The target is a MoaD/ThiS family protein from Clostridia.

Target sequence: MQRVWVKVLFWEVEEELRGGTWLTVPAGATLADLFHVMVGRYPRFAAAVEGNPRLVLAMVDGVVRPDLRYKLAPDVRVVFYPALAGG

Starting nanobody (VHH), numbered sequentially along the chain: QVQLQESGGGLVQPGGSLRLSCAASGSISEFNLLGWYRQTPGNQRELVATITRLGIPTYADSLKGRFTISRENAENTVYLQMNSLKPEDTAIYYCKYSSYETINSWDIYWGQGTQVTVSS

Predicted starting complex, target first:
Amino acid sequence: MQRVWVKVLFWEVEEELRGGTWLTVPAGATLADLFHVMVGRYPRFAAAVEGNPRLVLAMVDGVVRPDLRYKLAPDVRVVFYPALAGG
Amino acid sequence: QVQLQESGGGLVQPGGSLRLSCAASGSISEFNLLGWYRQTPGNQRELVATITRLGIPTYADSLKGRFTISRENAENTVYLQMNSLKPEDTAIYYCKYSSYETINSWDIYWGQGTQVTVSS
């Protein structure tokens, strides 16, 4: 198990996810695995992403990673956000 | 393109147990979330439990360890072991498959539901 820090932007979600939180995932987990953990754990997040599907983007330690199969290292900081659709 | 086949519902006495199964078939994504939801008449479907491909479960707070979710990835099958059943567990139980594998793809499928009735 390893910890990663995660927050989301723009979606209306649990306060914990808006401010950022540490989550524990197995070693070797990808961005996709982390995203699915979040959908399973956070009902407001799940509703928000399912109710208005958008391209999901991620940054890991400030670097955009366009492929969610990107493997996470311990203690990285991840930000998920929907692609801009205009506001 | 994903089909869900549920089984294992039925009538059981209070204090009894049931095991629900749901097999997912078709174009199954490597990254997916399988789960169980339940619904009573006049109410919204409520979360029971989910489990990721890595075996990470989440349970609704109200269930407090009476239910255990598990999955067999080789068969894309999710199970819900329900113990110490109570009349308030009476509901239609739905299997849900969801995948967010690609950053621009959203696949969500629901099963037809299986009735669980807990009654003397």

Every structure and binding outcome here comes from computation, and nothing was measured.

## Variant 1: Y100P/N104Y

Y100P/N104Y changed CDR3 of the starting design, which served as the reference, meaning the best design so far. The binder's Y100 lay against target F35, H36, V39 and E50, with a hydrogen bond to E50 and a backbone hydrogen bond to H36. N104 only grazed target L55.

The variant scored far below the reference and could not be placed reliably on the target. Proline lacks both an aromatic ring and a backbone NH, making it a plausible culprit, although the bulky Y104 may have contributed.

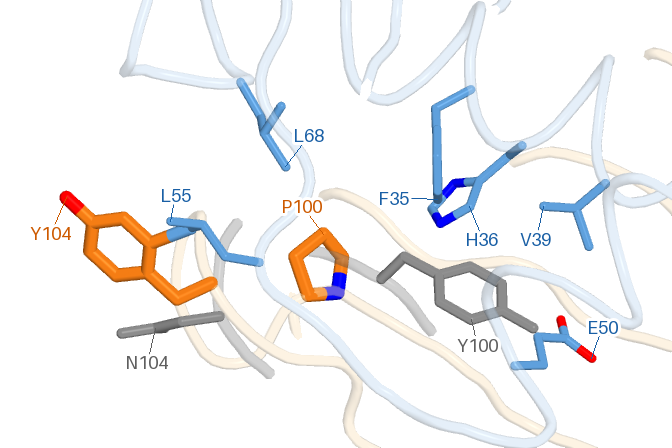
Y100P/N104Y is shown with old side chains in gray, new ones in orange, and target F35, H36, V39, E50, L55 and L68 in blue. These views use one predicted model apiece and draw its polar contacts as dashes; only those that persist from model to model count as bonds in the text.

## Variant 2: I108Y

I108Y put an aromatic ring in place of a CDR3 isoleucine that rested against target E50. Predicted binding was essentially unchanged, and the edit was not kept. The tyrosine also rested on E50, apparently finding nothing more to do in this setting.

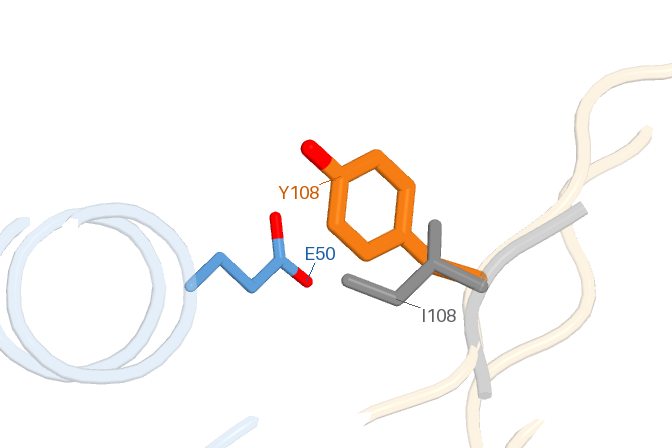
I108Y is shown beside target E50.

## Variant 3: S99G

S99G removed a small CDR3 side chain that brushed target H36. The variant scored about level with the reference and was set aside. Glycine made no lasting contact, while the neighboring Y100 reached target L68 but lost V39 and its hydrogen bonds to H36 and E50. The new packing may have offset those losses.

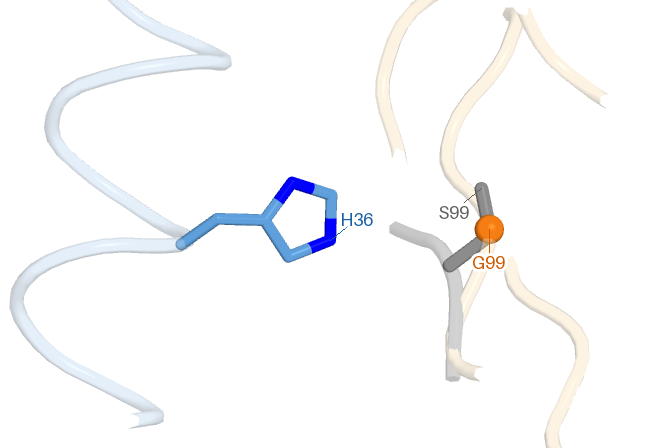
S99G is shown near target H36.

## Variant 4: K96G

The binder's K96, at the base of CDR3, formed a salt bridge with target E50. K96G was predicted to weaken binding greatly, and no dependable bound arrangement emerged. Losing the charge pair is a likely reason, though glycine could also have loosened the loop.

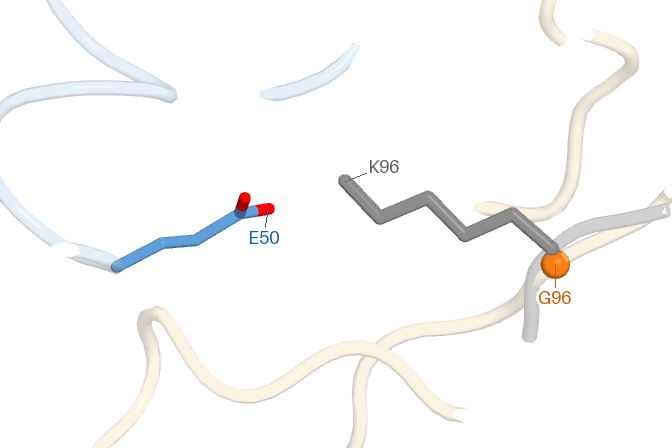
K96G is shown with target E50, with the variant laid onto the earlier design's pose.

## Variant 5: N32Q/Y100F

N32Q/Y100F lengthened a CDR1 residue that skimmed target H36 and removed the hydroxyl from Y100, a hydrogen-bond partner of target E50. The result was expected to be a much weaker binder. Its position on the target was uncertain, so the contacts could not show how the damage divided between the edits.

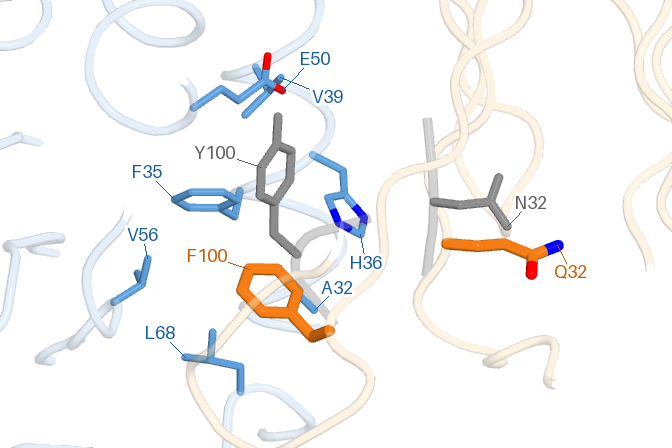
N32Q/Y100F is shown with target A32, F35, H36, V39, E50, V56 and L68.

## Variant 6: L54I

In CDR2, L54 sat against target P26, A29 and D33. L54I, which moved the side chain's branch point, left predicted binding about the same and was not adopted. Isoleucine kept P26 and D33 but let go of A29, suggesting that this spot tolerated a small change in hydrophobic shape.

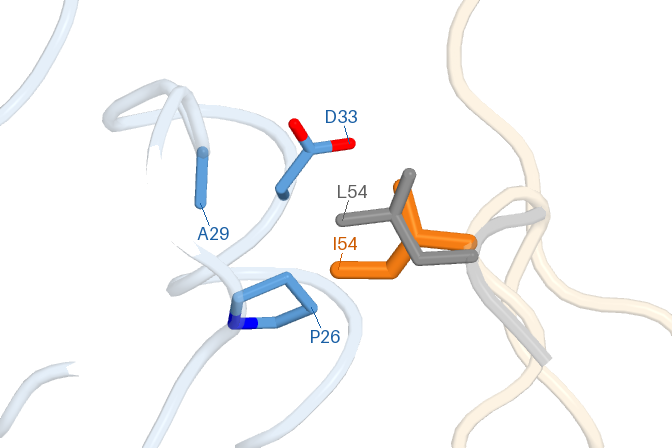
L54I is shown with target P26, A29 and D33.

## Variant 7: F31L/N32L

F31L/N32L altered adjacent CDR1 residues. The F31 ring covered target T30, A32, D33 and R69 and its backbone bonded to H36, which N32 hardly reached.

This variant scored far below the reference. L31 had no stable contact, L32 stayed marginal, and the binder's Y100 gained target V56 while losing V39 and its hydrogen bonds. Removing the ring probably unseated CDR1, but neither edit was tested alone.

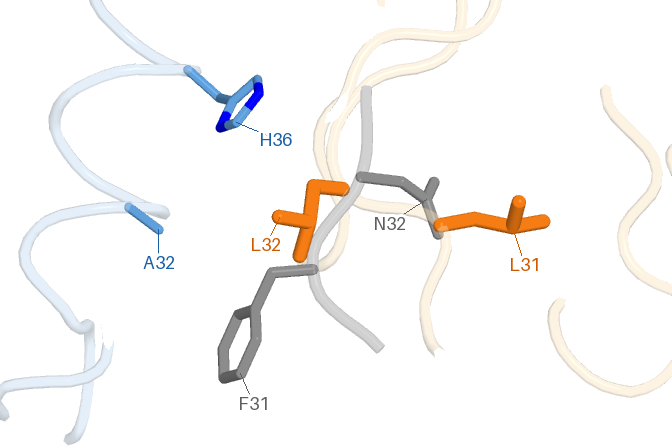
F31L/N32L is shown with target A32 and H36, with the old binder laid onto the new pose.

## Variant 8: E30D/T50D

E30D/T50D shortened the CDR1 glutamate that paired with target R69 and put a charge where a CDR2 threonine touched target G40. Together the edits were predicted to weaken binding severely, leaving no reliable complex. Burying an aspartate against glycine, which offers no countercharge, could be costly, and the shorter D30 might also have fallen short of R69.

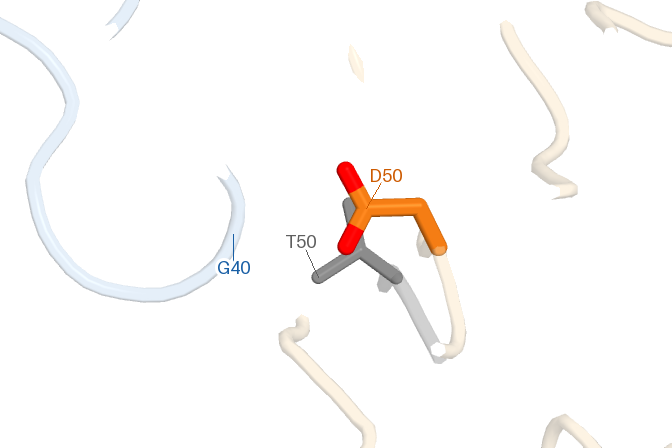
T50D is shown next to target G40.

## Variant 9: Y100H

Y100H placed a smaller, more polar ring where tyrosine met target F35, H36, V39 and E50. The variant was expected to be a weaker binder. Histidine touched only target F35 and V56 and made neither of the old hydrogen bonds, so it probably filled this largely hydrophobic patch less well.

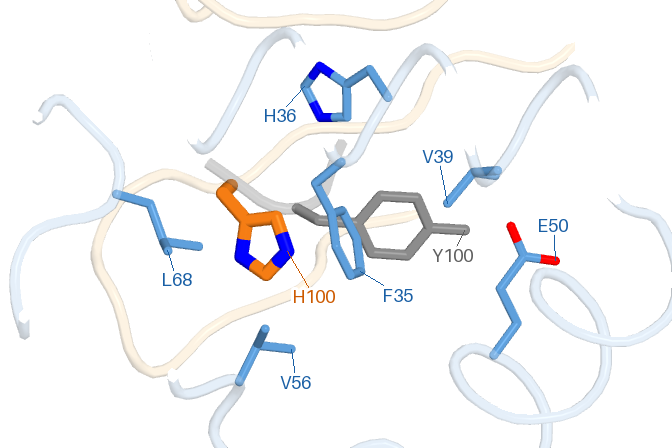
Y100H is shown among target F35, H36, V39, E50, V56 and L68.

## Variant 10: I103H

I103H replaced a CDR3 isoleucine that leaned on target L55. It scored above the starting design and became the reference.

Histidine made only glancing contact with L55, so the contacts did not explain the gain. A more polar residue may have suited a partly exposed loop position.

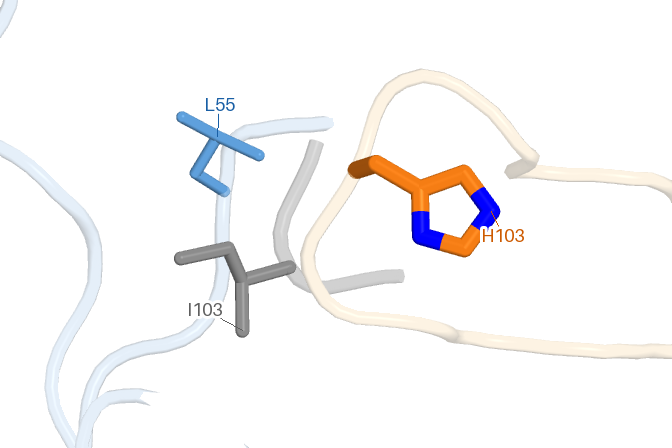
I103H is shown with target L55, with the old binder laid onto the new pose.

## Variant 11: F31R/R53S

In the new reference, F31 still covered target T30, A32, D33 and R69, and R53 in CDR2 formed a salt bridge with D33. F31R/R53S was predicted to weaken binding sharply.

R31 took over the bridge to D33, while S53 held no steady contact. The binder shifted, separating its Y100 from target V39 and its E101 from target R69. Relocating the charge apparently could not replace the original pairing of ring and arginine.

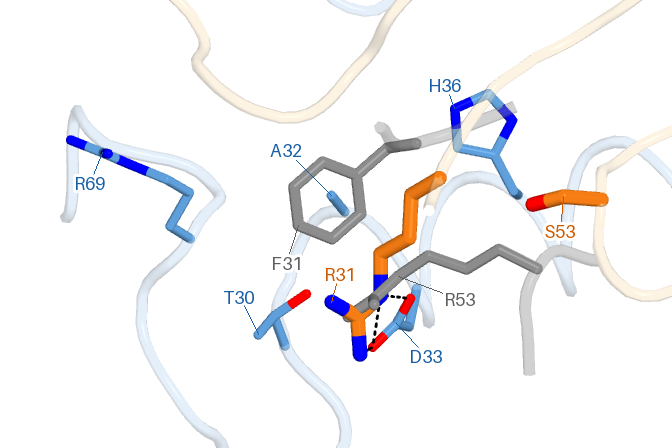
F31R/R53S is shown with target T30, A32, D33, H36 and R69.

## Variant 12: R53L

R53L removed the arginine paired with target D33 while leaving F31 in place. The variant scored far below the reference. Leucine found no lasting partner, the binder's F31 lost target T30, and CDR3 traded some of its contacts for others. This single edit suggested that the salt bridge helped position the wider interface.

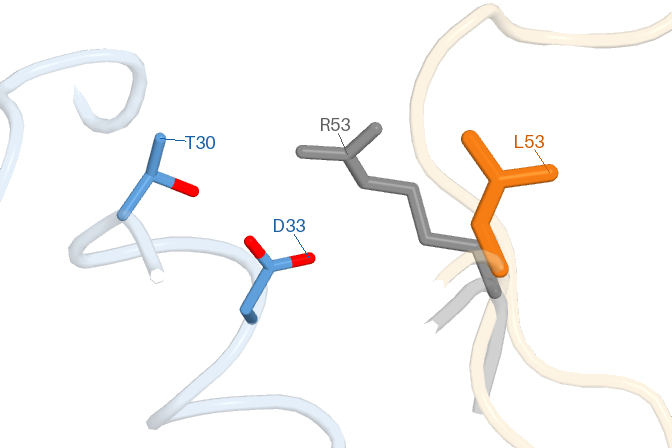
R53L is shown near target T30 and D33.

## Variant 13: W106V

W106V shrank a CDR3 tryptophan that, in this reference, lay against target E50 and P53. Predicted binding hardly moved, and the reference stood. Valine retained P53, and the binder's S105 picked up target R54. The large ring seemed to have been contributing little that could not be replaced.

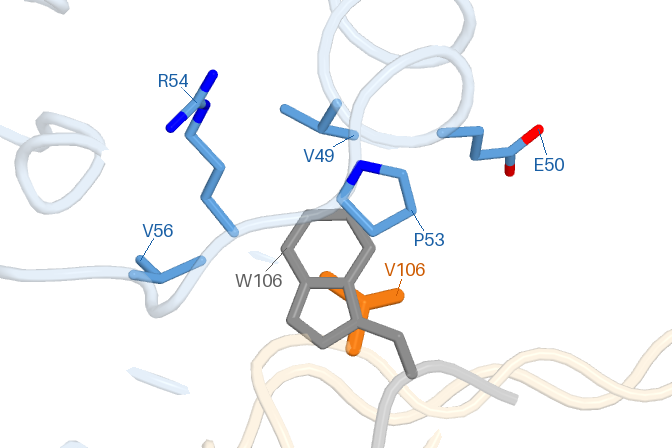
W106V is shown with target V49, E50, P53, R54 and V56.

## Variant 14: L33M

The binder's L33, in CDR1, nestled against target H36 and V39. L33M was expected to give a weaker binder. Methionine touched V39 and G40 instead, while the binder's Y100 moved from target V39 and V49 toward V56 and L68. The longer, more flexible side chain may have disturbed the packing beside it.

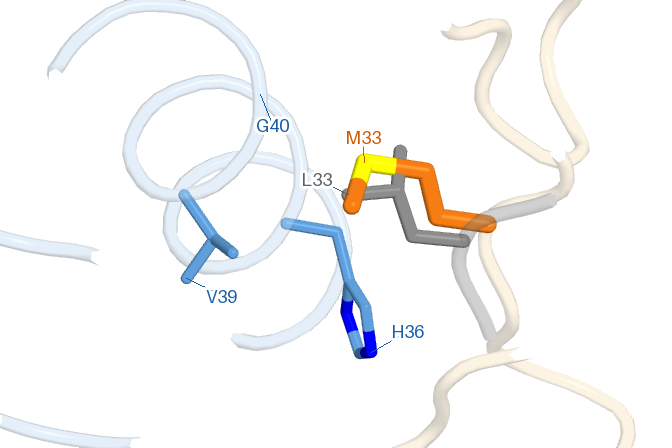
L33M is shown with target H36, V39 and G40.

## Variant 15: Y100F

Y100F, now on its own, took the hydroxyl from a ring that contacted target F35, H36, V39, V49 and E50. It scored below the reference. Phenylalanine preserved that packing and the backbone bond to H36, but not the hydrogen bond to E50, whose loss was the likely cost.

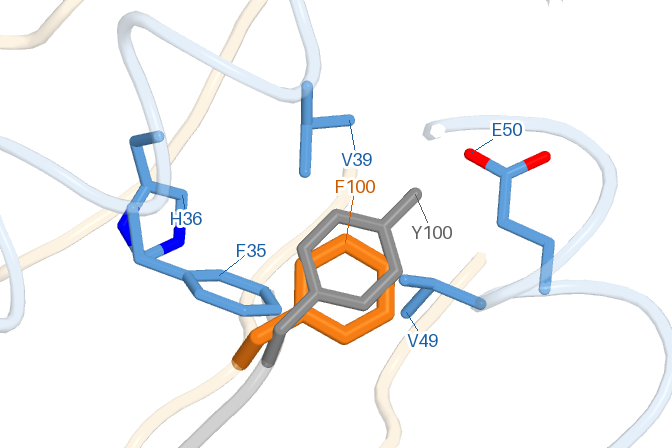
Y100F is shown among target F35, H36, V39, V49 and E50.

## Variant 16: Y100F/W106Y

Y100F/W106Y combined the same hydroxyl removal with a tyrosine in place of the tryptophan beside target E50 and P53. The pair was predicted to strengthen binding and joined I103H in the reference.

CDR3 rearranged. Y106 occupied the patch that Y100 had held, contacting target F35, H36, V39, V49 and E50 and hydrogen-bonding to H36. F100 moved onto target A32, F35, V56 and L68, a nonpolar surface suited to a plain ring. The binder's N104 gained a backbone-to-backbone hydrogen bond with target V56, and its R53 and T58 added packing against target D33 and R41, respectively. The salt bridge from E101 to target R69 was lost.

Since Y100F alone had scored lower, W106Y made the difference in this background, probably by letting the two rings cover neighboring patches. Whether it would have helped without Y100F was not tested.

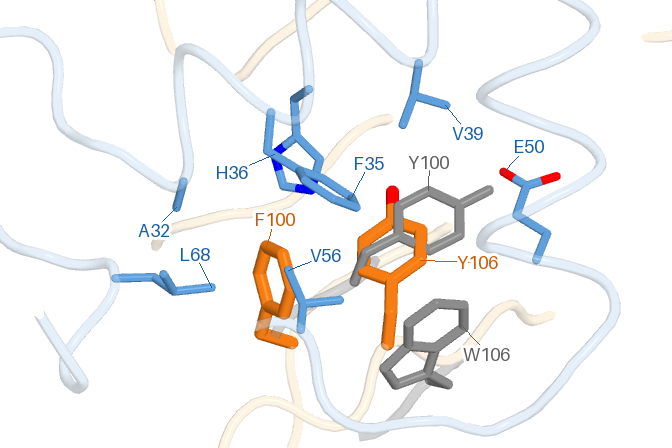
Y100F/W106Y is shown with target A32, F35, H36, V39, E50, V56 and L68.

## Variant 17: T50I

T50I enlarged the CDR2 threonine facing target G40 and removed its hydroxyl. The variant scored below the new reference. Isoleucine still met G40, but the binder's T58 lost target R41. The extra bulk may have held CDR2 away from the end of the target helix.

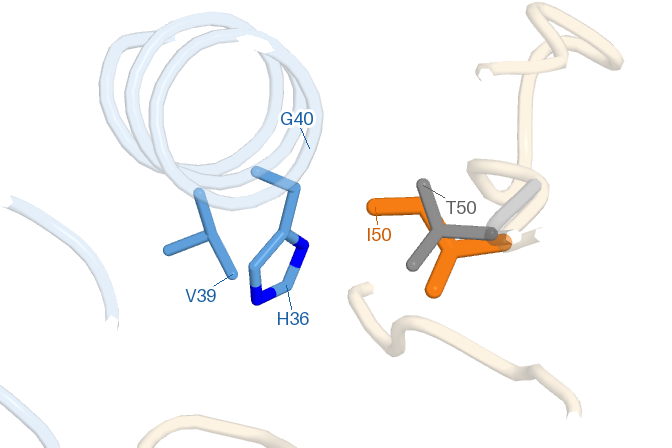
T50I is shown with target H36, V39 and G40.

## Variant 18: I108Y

I108Y returned in the rearranged CDR3, where isoleucine still rested on target E50. This time the variant was expected to be a stronger binder, and it became the reference.

Y108 itself still contacted only E50. Elsewhere, F100 gained target H36 and Y106 formed a backbone-to-backbone hydrogen bond with target G51, while N104 lost a side-chain bond to the backbone of target V56. The same edit had been neutral in variant 2, so its benefit probably came indirectly, from settling the remodelled loop.

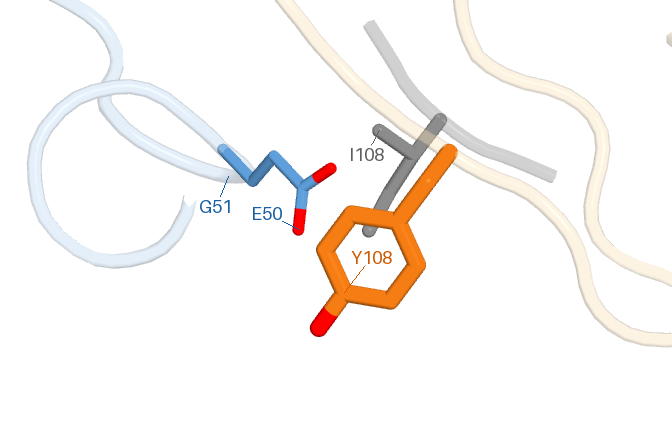
I108Y is shown beside target E50 and G51.

## Variant 19: F31L/T58D

F31L/T58D replaced the ring lying across target T30, A32, D33 and R69 and put an acid where a CDR2 threonine touched target G40 and R41. The edits were predicted to weaken binding and were dropped.

D58 formed a salt bridge with R41, but L31 kept only A32 and R69. In CDR3, Y106 lost its bond to target G51 as N104 regained its bond to target V56. Reduced packing at position 31 may have outweighed the new charge pair, though the edits were not separated.

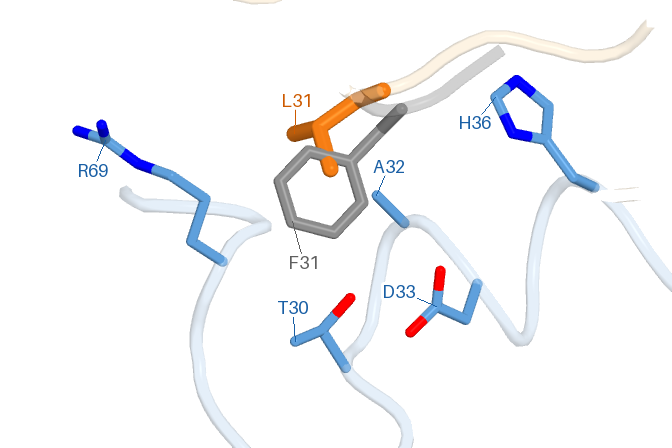
F31L is shown with target T30, A32, D33, H36 and R69.

## The resulting design

The best design was variant 18, which carried Y100F/I103H/W106Y/I108Y. It scored far above the starting nanobody, and its interface was predicted with confidence.

Final sequence: QVQLQESGGGLVQPGGSLRLSCAASGSISEFNLLGWYRQTPGNQRELVATITRLGIPTYADSLKGRFTISRENAENTVYLQMNSLKPEDTAIYYCKYSSFETHNSYDYYWGQGTQVTVSS

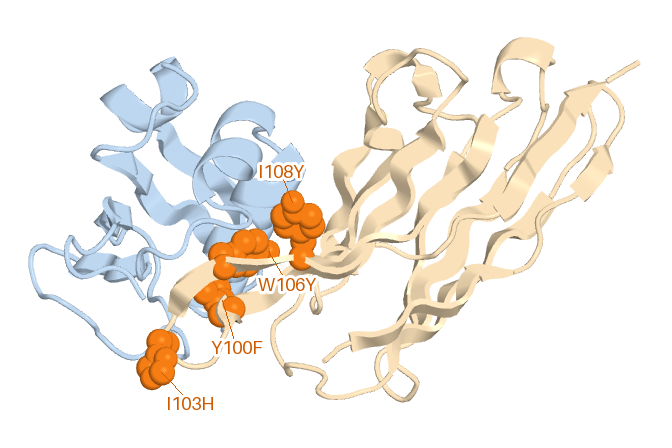
The whole final complex is shown with the target in pale blue, the binder in pale orange, and the side chains that differ from the start as orange spheres.

## What this target wants from a binder

The predictions favored a CDR3 that spread aromatic rings across the target's hydrophobic surface. F100 covered target A32, F35, H36, V56 and L68, while Y106 took the adjoining patch around V39 and V49 and hydrogen-bonded to H36. Backbone bonds from N104 to target V56 and from Y106 to target G51 accompanied this arrangement. Histidine was preferred to isoleucine at 103, for unclear reasons. Context mattered, since F100 was favored only alongside Y106, and Y108 only in the edited loop.

Around those rings, the predictions favored positive side chains at binder positions 53 and 96, facing target D33 and E50. They also favored keeping phenylalanine at 31, leucine at 33 and a small, uncharged threonine at 50, while position 54 accepted leucine or isoleucine. The starting salt bridges from E30 and E101 to target R69 were absent from the final interface and appeared less important.

On this computed evidence, the edits to avoid were removing either positive charge, putting methionine at 33 or isoleucine at 50, and replacing the ring at 100 with histidine. Proline at 100, aspartate at 50 and loss of the ring at 31 also looked unfavorable, although each was seen only together with another edit.